Binder mutations against an EVE domain-containing protein

Target, an EVE domain-containing protein from Actinomycetes, or possibly one domain of it: MPRVDLRTLGAWVLTCNPAVTDLAALLSAGGPVTSWCVADNYRSALMAAAQPALLWVSGPGRPWARGFWGLGTVQGPAAATPGSRTLTARLALHLLPEPLPAAELAVLPGLEGVEVLRQPFMSNPSWLDRDQYRVVRSRLGVDPPPGAPPIG

Starting minibinder, 69 residues in three helices: METPDELAERFERQAARVTTLDEYRALVIRFAPRAQRLARELGIQLPPAGGIPSEEEIREYYQVQMASR

Co-folded model of the target and the binder:
Amino acid sequence: MPRVDLRTLGAWVLTCNPAVTDLAALLSAGGPVTSWCVADNYRSALMAAAQPALLWVSGPGRPWARGFWGLGTVQGPAAATPGSRTLTARLALHLLPEPLPAAELAVLPGLEGVEVLRQPFMSNPSWLDRDQYRVVRSRLGVDPPPGAPPIG
Amino acid sequence: METPDELAERFERQAARVTTLDEYRALVIRFAPRAQRLARELGIQLPPAGGIPSEEEIREYYQVQMASR
């Protein structure tokens, strides 16, 4: 598997397990997701403002479809999490009105190397390279808004 | 202690040798307890935190793995 670096990075992928995270509460809150817990590793050390970010929902697909549920940007370097060995990603990430399901992505040419599609034990954060992100963005049908939706 | 990145790499190396869905399922089942333990100890979300992936997930992962060969 290729290692991410700043030349290859298209977007970060933050993973959500609905067995751990109350996704219903997250969706009902209505505001942008501003933080997400990530591992303290070489990947999270690369996080910087303006990098694109996506939210990936894992699991069996019920009640929550496996796939991308959010799109946004990193707001700065990942910060130490008080009392934890983890870092906190700083985000302006908005939930999508409809998810982009894994089943739609799994049949697209060019996405065969996407980590979250290939195996269940990927690191957090995961990532897309620039070509993979371009494909995923085209399926979302969203041009980058000017400066992304406002951060709360 | 093995990191989440090292666990993922080790899984990928072994998955590359798998030729059937049954072999792939067995590999996933073998790795899942270690992944759960790491997620709990580190306080981070690793898919699939909370258990073994569903049969539907395993099949989808397997299909992508085979398509990449």
């Amino acid at each position: 598997m290729p290692r991410v670096d700043l030349r290859t990075l298209g977007a970060w992928v933050l993973t959500c397990n609905p067995a751990v995270t109350d996704l219903a509460a997250l969706l009902s809150a209505g505001g942008p997701v501003t933080s997400w817990c990530v591992a303290d590793n070489y990947r999270s050390a690369l996080m910087a403002a303006a990098q694109p970010a996506l939210l990936w929902v894992s699991g069996p697909g019920r009640p929550w479809a496996r796939g991308f549920w959010g799109l946004g940007t990193v707001q700065g370097p990942a910060a130490a999490t008080p009392g934890s060995r983890t870092l906190t990603a700083r985000l302006a990430l908005h939930l999508l009105p409809e998810p982009l399901p894994a089943a739609e992505l799994a049949v697209l040419p060019g996405l065969e190397g996407v980590e979250v599609l290939r195996q269940p034990f990927m690191s957090n954060p995961s990532w897309l390279d620039r070509d993979q992100y371009r494909v995923v963005r085209s399926r979302l049908g969203v041009d980058p808004p000017p400066g992304a939706p406002p951060i709360g | 202690m093995e990191t989440p990145d090292e666990l993922a790499e080790r899984f990928e190396r072994q998955a590359a040798r798998v030729t059937t869905l049954d072999e792939y399922r067995a590999l996933v089942i073998r790795f899942a307890p270690r992944a759960q333990r790491l997620a709990r100890e580190l306080g981070i979300q690793l898919p699939p935190a909370g258990g073994i992936p569903s049969e539907e997930e395993i099949r989808e992962y397997y299909q992508v793995q085979m398509a990449s060969r």

The site centres on target P120 and F121, a nonpolar patch met by the binder's first two helices and long loop. Binder helix 3 lies along target A106, L117 and R118, while acidic binder residues pair with target R62, R66 and R118.

All structures and changes in binding here are computed, not measured. Mutations are in the binder, and each variant is compared with its parent, the best design so far.

1. F to L at position 31 and V to K at position 64: good idea or bad? Prediction: Bad idea; binding drops sharply. In the parent, F31 touches target F121, and V64 sits against target A106, L117 and R118. The variant cannot be placed reliably, but both mutations may disturb nonpolar packing.

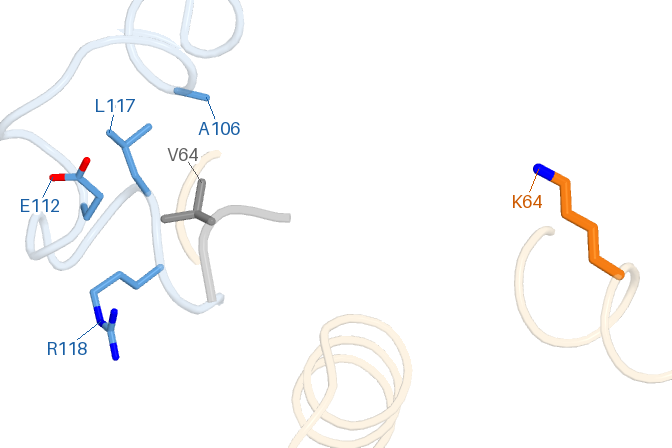
V to K at position 64 on the parent's pose, near target A106, L117 and R118, with the old side chain gray, the new orange and the target blue. Each close-up shows one of several predicted models, with close polar atoms joined by dashes; the description keeps to bonds found in a majority of the models.

2. Would A to N at position 49 and Q to D at position 65 improve on the parent? Prediction: No, a setback. Binder A49 only grazes target N17, A19 and V20, as binder Q65 does target R118. These faint contacts do not explain the loss, and the variant's pose is uncertain.

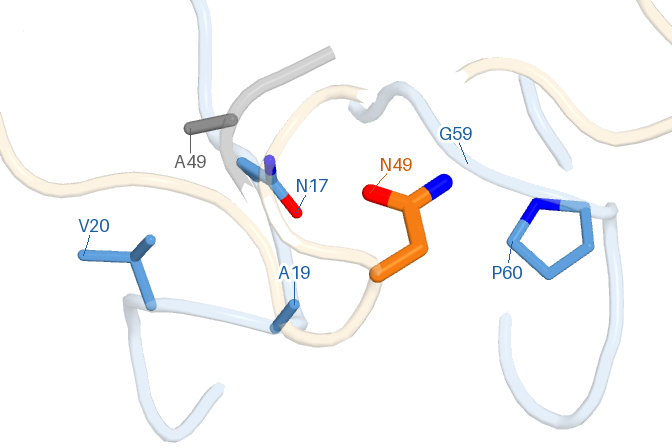
A to N at position 49 on the parent's pose, near target N17, A19 and V20.

3. Weaker or stronger: F to E at position 11 with P to F at position 53? Prediction: Much weaker. Binder F11 covers target Q119, P120 and F121, and binder P53 also meets that proline. No dependable pose emerges; added charge or bulk may suit this patch poorly.

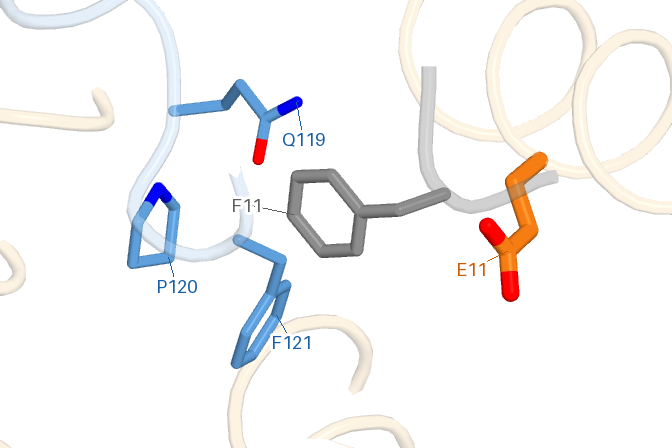
F to E at position 11 on the parent's pose, near target Q119, P120 and F121.

4. Does E to D at position 12 with V to G at position 28 help, hurt or do neither? Prediction: It hurts greatly. The parent's E12 forms a salt bridge with target R118, and its V28 rests on target P120. The new pose is unresolved, but aspartate may fall short, and glycine may loosen helix 2.

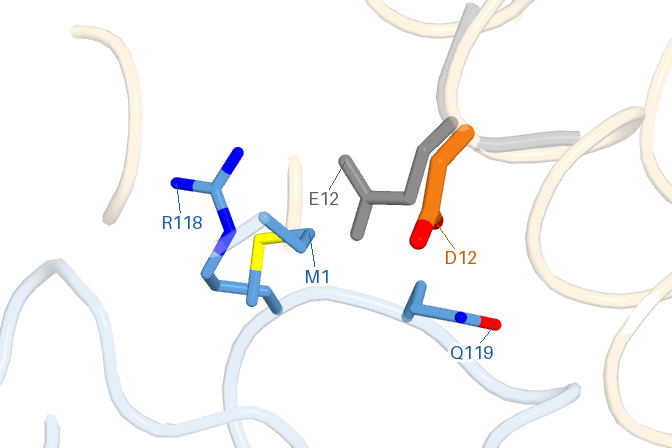
E to D at position 12 on the parent's pose, near target M1, R118 and Q119.

5. Does A to L at position 49 with Y to E at position 61 favour binding or disfavour it? Prediction: Disfavours it. Binder A49 is peripheral, whereas Y61 lies across target R66 and L117 through P120. Losing that ring is a plausible cost, though the variant has no trustworthy pose.

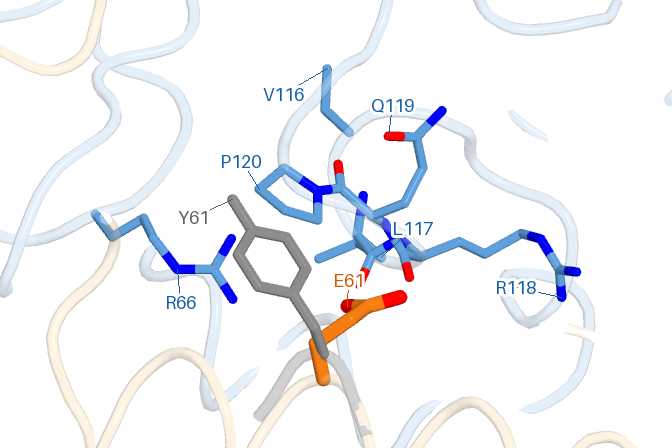
Y to E at position 61 on the parent's pose, near target R66, L117 and P120.

6. What's the verdict on Q to D at position 45 and Y to F at position 61? Prediction: Favourable, with much better binding. Binder F61 keeps the ring's packing but gives up a hydrogen bond to target R66. Binder D45 retains only the bond to target N17's backbone, while binder L7 gains contact with target F121. The ring appears sufficient without its hydroxyl, but the contacts do not explain so large a gain or single out either mutation. Both carry forward.

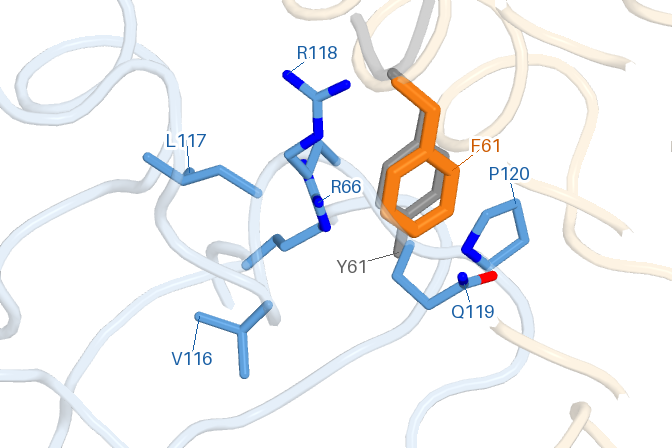
Y to F at position 61, near target R66 and V116 through P120.

7. E to D at position 57 and Q to L at position 65: good idea or bad? Prediction: Bad idea; binding drops. Binder D57 gains a salt bridge to target R66 but loses the hydrogen bond to target G59's backbone, perhaps through shorter reach. Binder L65 finds no lasting partner.

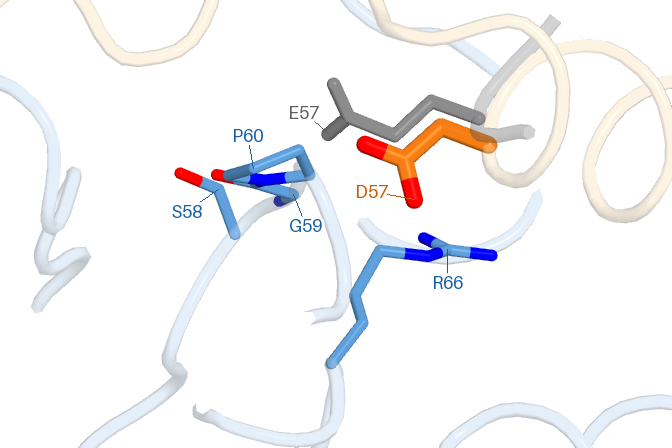
E to D at position 57, near target G59 and R66.

8. Would L to Y at position 46 and A to R at position 67 improve on the parent? Prediction: Yes, an improvement. Both old residues hardly reach the target. Binder Y46 now lies against target F121 and hydrogen-bonds to its backbone. Binder R67 forms a salt bridge with target E112, touches target V107 and bonds to the target backbone at A106 and L108. Either mutation could supply the gain, and both carry forward.

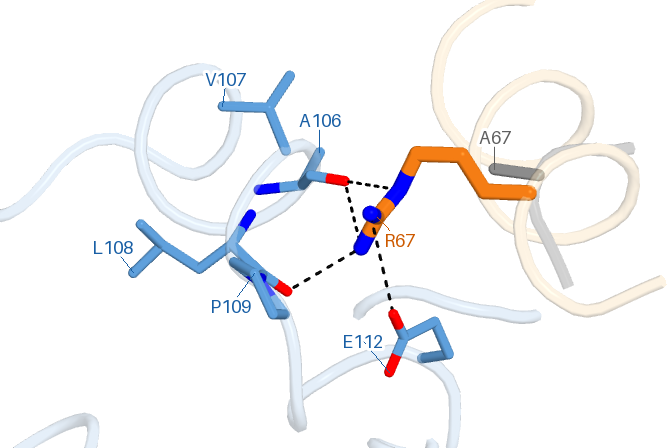
A to R at position 67, near target A106, L108 and E112.

9. Weaker or stronger: E to D at position 57 with R to S at position 67? Prediction: Weaker. Binder D57 still pairs with target R66 but misses target G59, and serine loses arginine's hydrogen bonds and salt bridge. Both side chains may be too short.

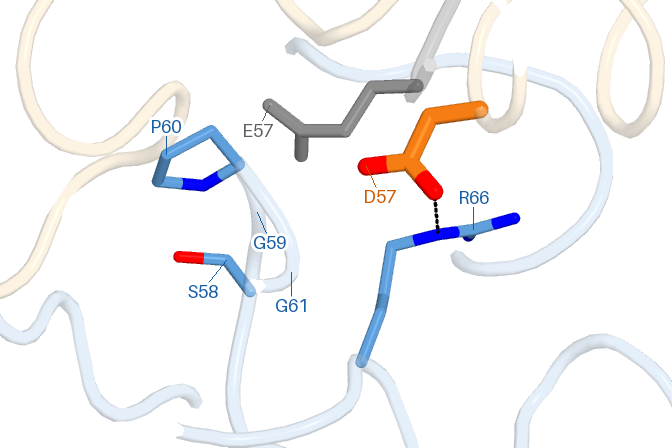
E to D at position 57, near target G59, P60 and R66.

10. How does D to A at position 5 with F to P at position 61 rate: helps, hurts or neutral? Prediction: Hurts badly. Alanine gives up links to target R43 and S123, proline loses the ring's packing, and the binder shifts. Lacking a backbone NH, proline may also distort helix 3.

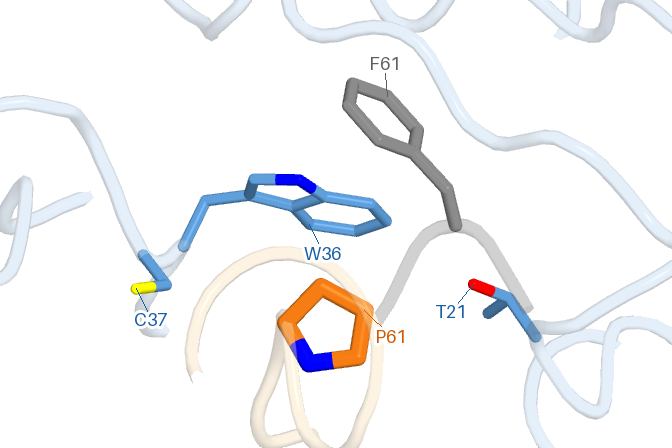
F to P at position 61, with the parent overlaid on the variant's pose, near target T21, W36 and C37.

11. Does E to K at position 60 with V to I at position 64 favour binding or disfavour it? Prediction: Strongly disfavours it. Binder I64 keeps most of valine's packing, but K60 loses the salt bridge to target R66. Placing like charges together is the likelier culprit, though it is not tested alone.

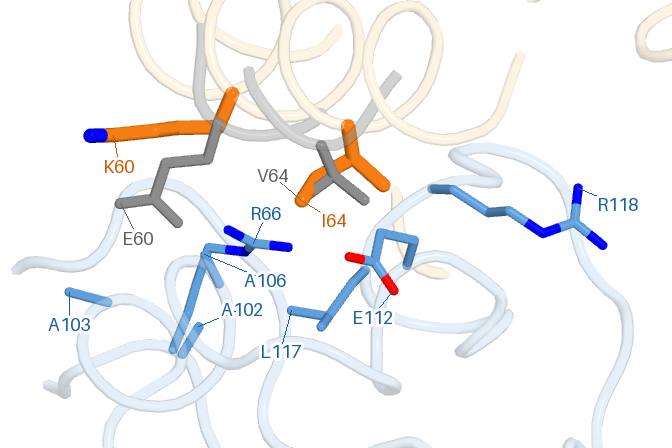
E to K at position 60 and V to I at position 64, near target R66, A106 and L117.

12. What's the verdict on E to M at position 60 and V to R at position 64? Prediction: Unfavourable, with far weaker binding. Methionine touches target R66 and L117 but cannot form a salt bridge. Arginine trades much of valine's packing for bonds to the target backbone at A106, L111 and E112. The new contacts apparently fail to compensate.

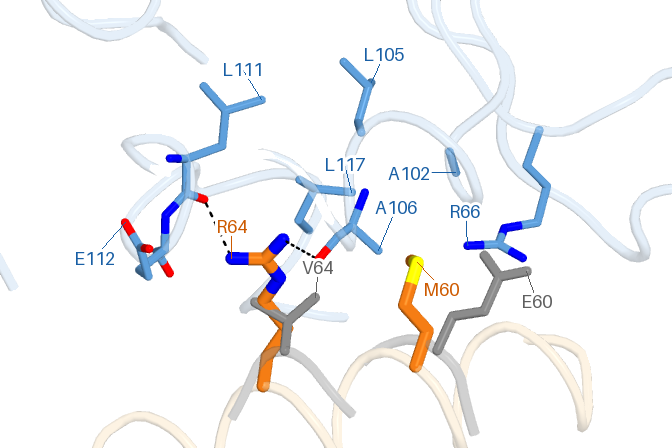
E to M at position 60 and V to R at position 64, near target R66, A106 and E112.

13. G to A at position 43 and P to A at position 48: good idea or bad? Prediction: Neither, really; binding holds about steady. In the binder's loop, position 43 stays marginal, while position 48 exchanges target T15 and M122 for contact with target F121 and a backbone bond to target P120. The changes may cancel out. The parent stays.

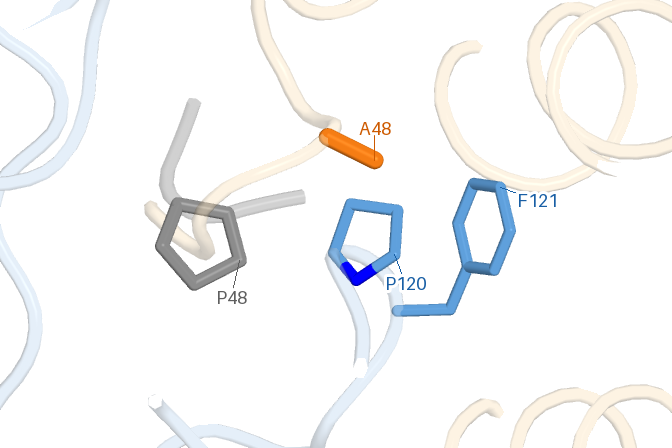
P to A at position 48, with the parent overlaid on the variant's pose, near target P120 and F121.

14. Would G to Y at position 50 and R to E at position 67 improve on the parent? Prediction: No, a major setback. Binder G50 brushes target N17, and tyrosine finds no stable contact in its place. Binder E67 loses arginine's network and may be repelled by target E112.

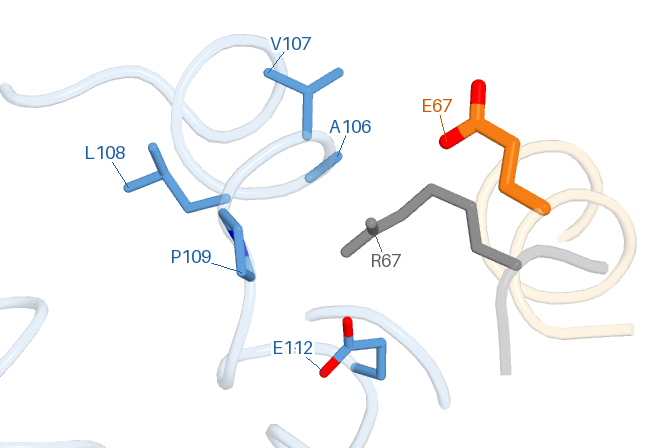
R to E at position 67, near target A106, L108 and E112.

15. Weaker or stronger: E to D at position 60 with R to I at position 67? Prediction: Far weaker. The parent's residues form salt bridges with target R66 and E112, respectively. Aspartate may not reach, and isoleucine has no charge to offer, but there is no reliable pose to check.

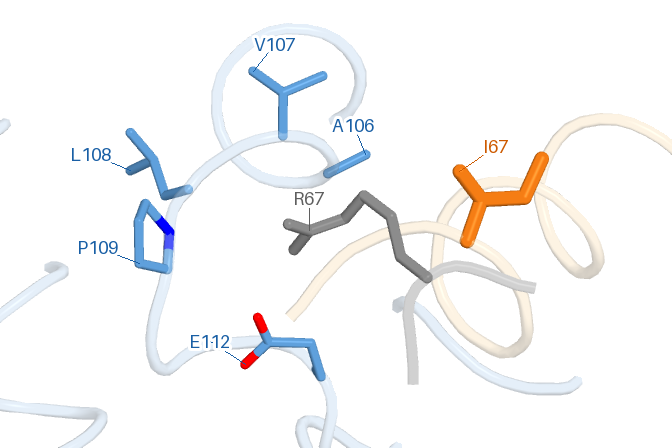
R to I at position 67 on the parent's pose, near target A106, L108 and E112.

16. Does P to I at position 48 with R to Q at position 67 help, hurt or do neither? Prediction: It hurts. Isoleucine meets target N17 and P120 instead of T15 and M122. Glutamine merely skims target A106, suggesting that polarity alone cannot replace arginine's reach and charge.

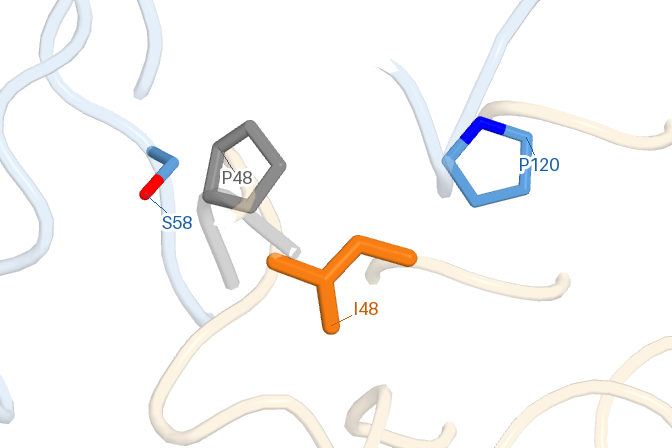
P to I at position 48, with the parent overlaid on the variant's pose, near target S58 and P120.

17. Does A to H at position 8 with Y to M at position 46 favour binding or disfavour it? Prediction: Disfavours it. Histidine adds contacts with target E115, Q119 and F121, but methionine loses tyrosine's hold on target F121, as do binder L7 and P47 their own. Those losses may outweigh the additions.

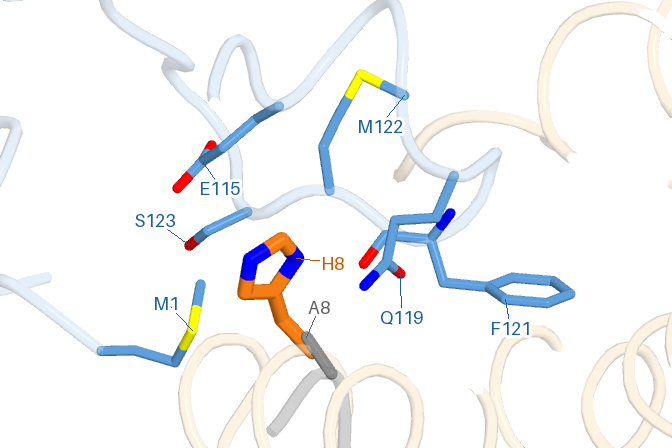
A to H at position 8, near target E115, Q119 and F121.

The best design is variant 8, with D45, Y46, F61 and R67, predicted to bind far better than the start: METPDELAERFERQAARVTTLDEYRALVIRFAPRAQRLARELGIDYPPAGGIPSEEEIREFYQVQMRSR

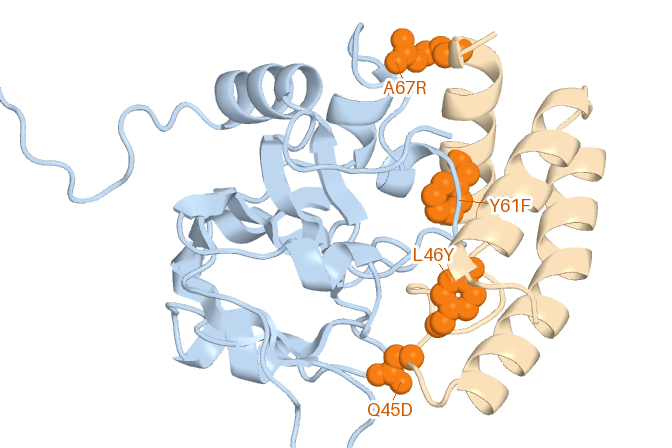
The final complex, with the target pale blue, the binder pale orange and side chains that differ from the start as orange spheres.

What does this target want? Because mutations come in pairs, individual preferences are inferred. The predictions favour aromatic binder residues around target P120 and F121: F11, F31, F61 and Y46, which also offers a hydrogen bond. They favour compact, nonpolar valine at position 64, against target A106 and L117.

Around that core, they favour complementary charges with enough reach: binder D5 for target R43, binder E12 for target R118, binder E57 and E60 for target R66, and binder R67 for target E112 and the nearby backbone. They argue against putting charge into the core, shortening or reversing the charged side chains, and placing glycine or proline within the contacting helices.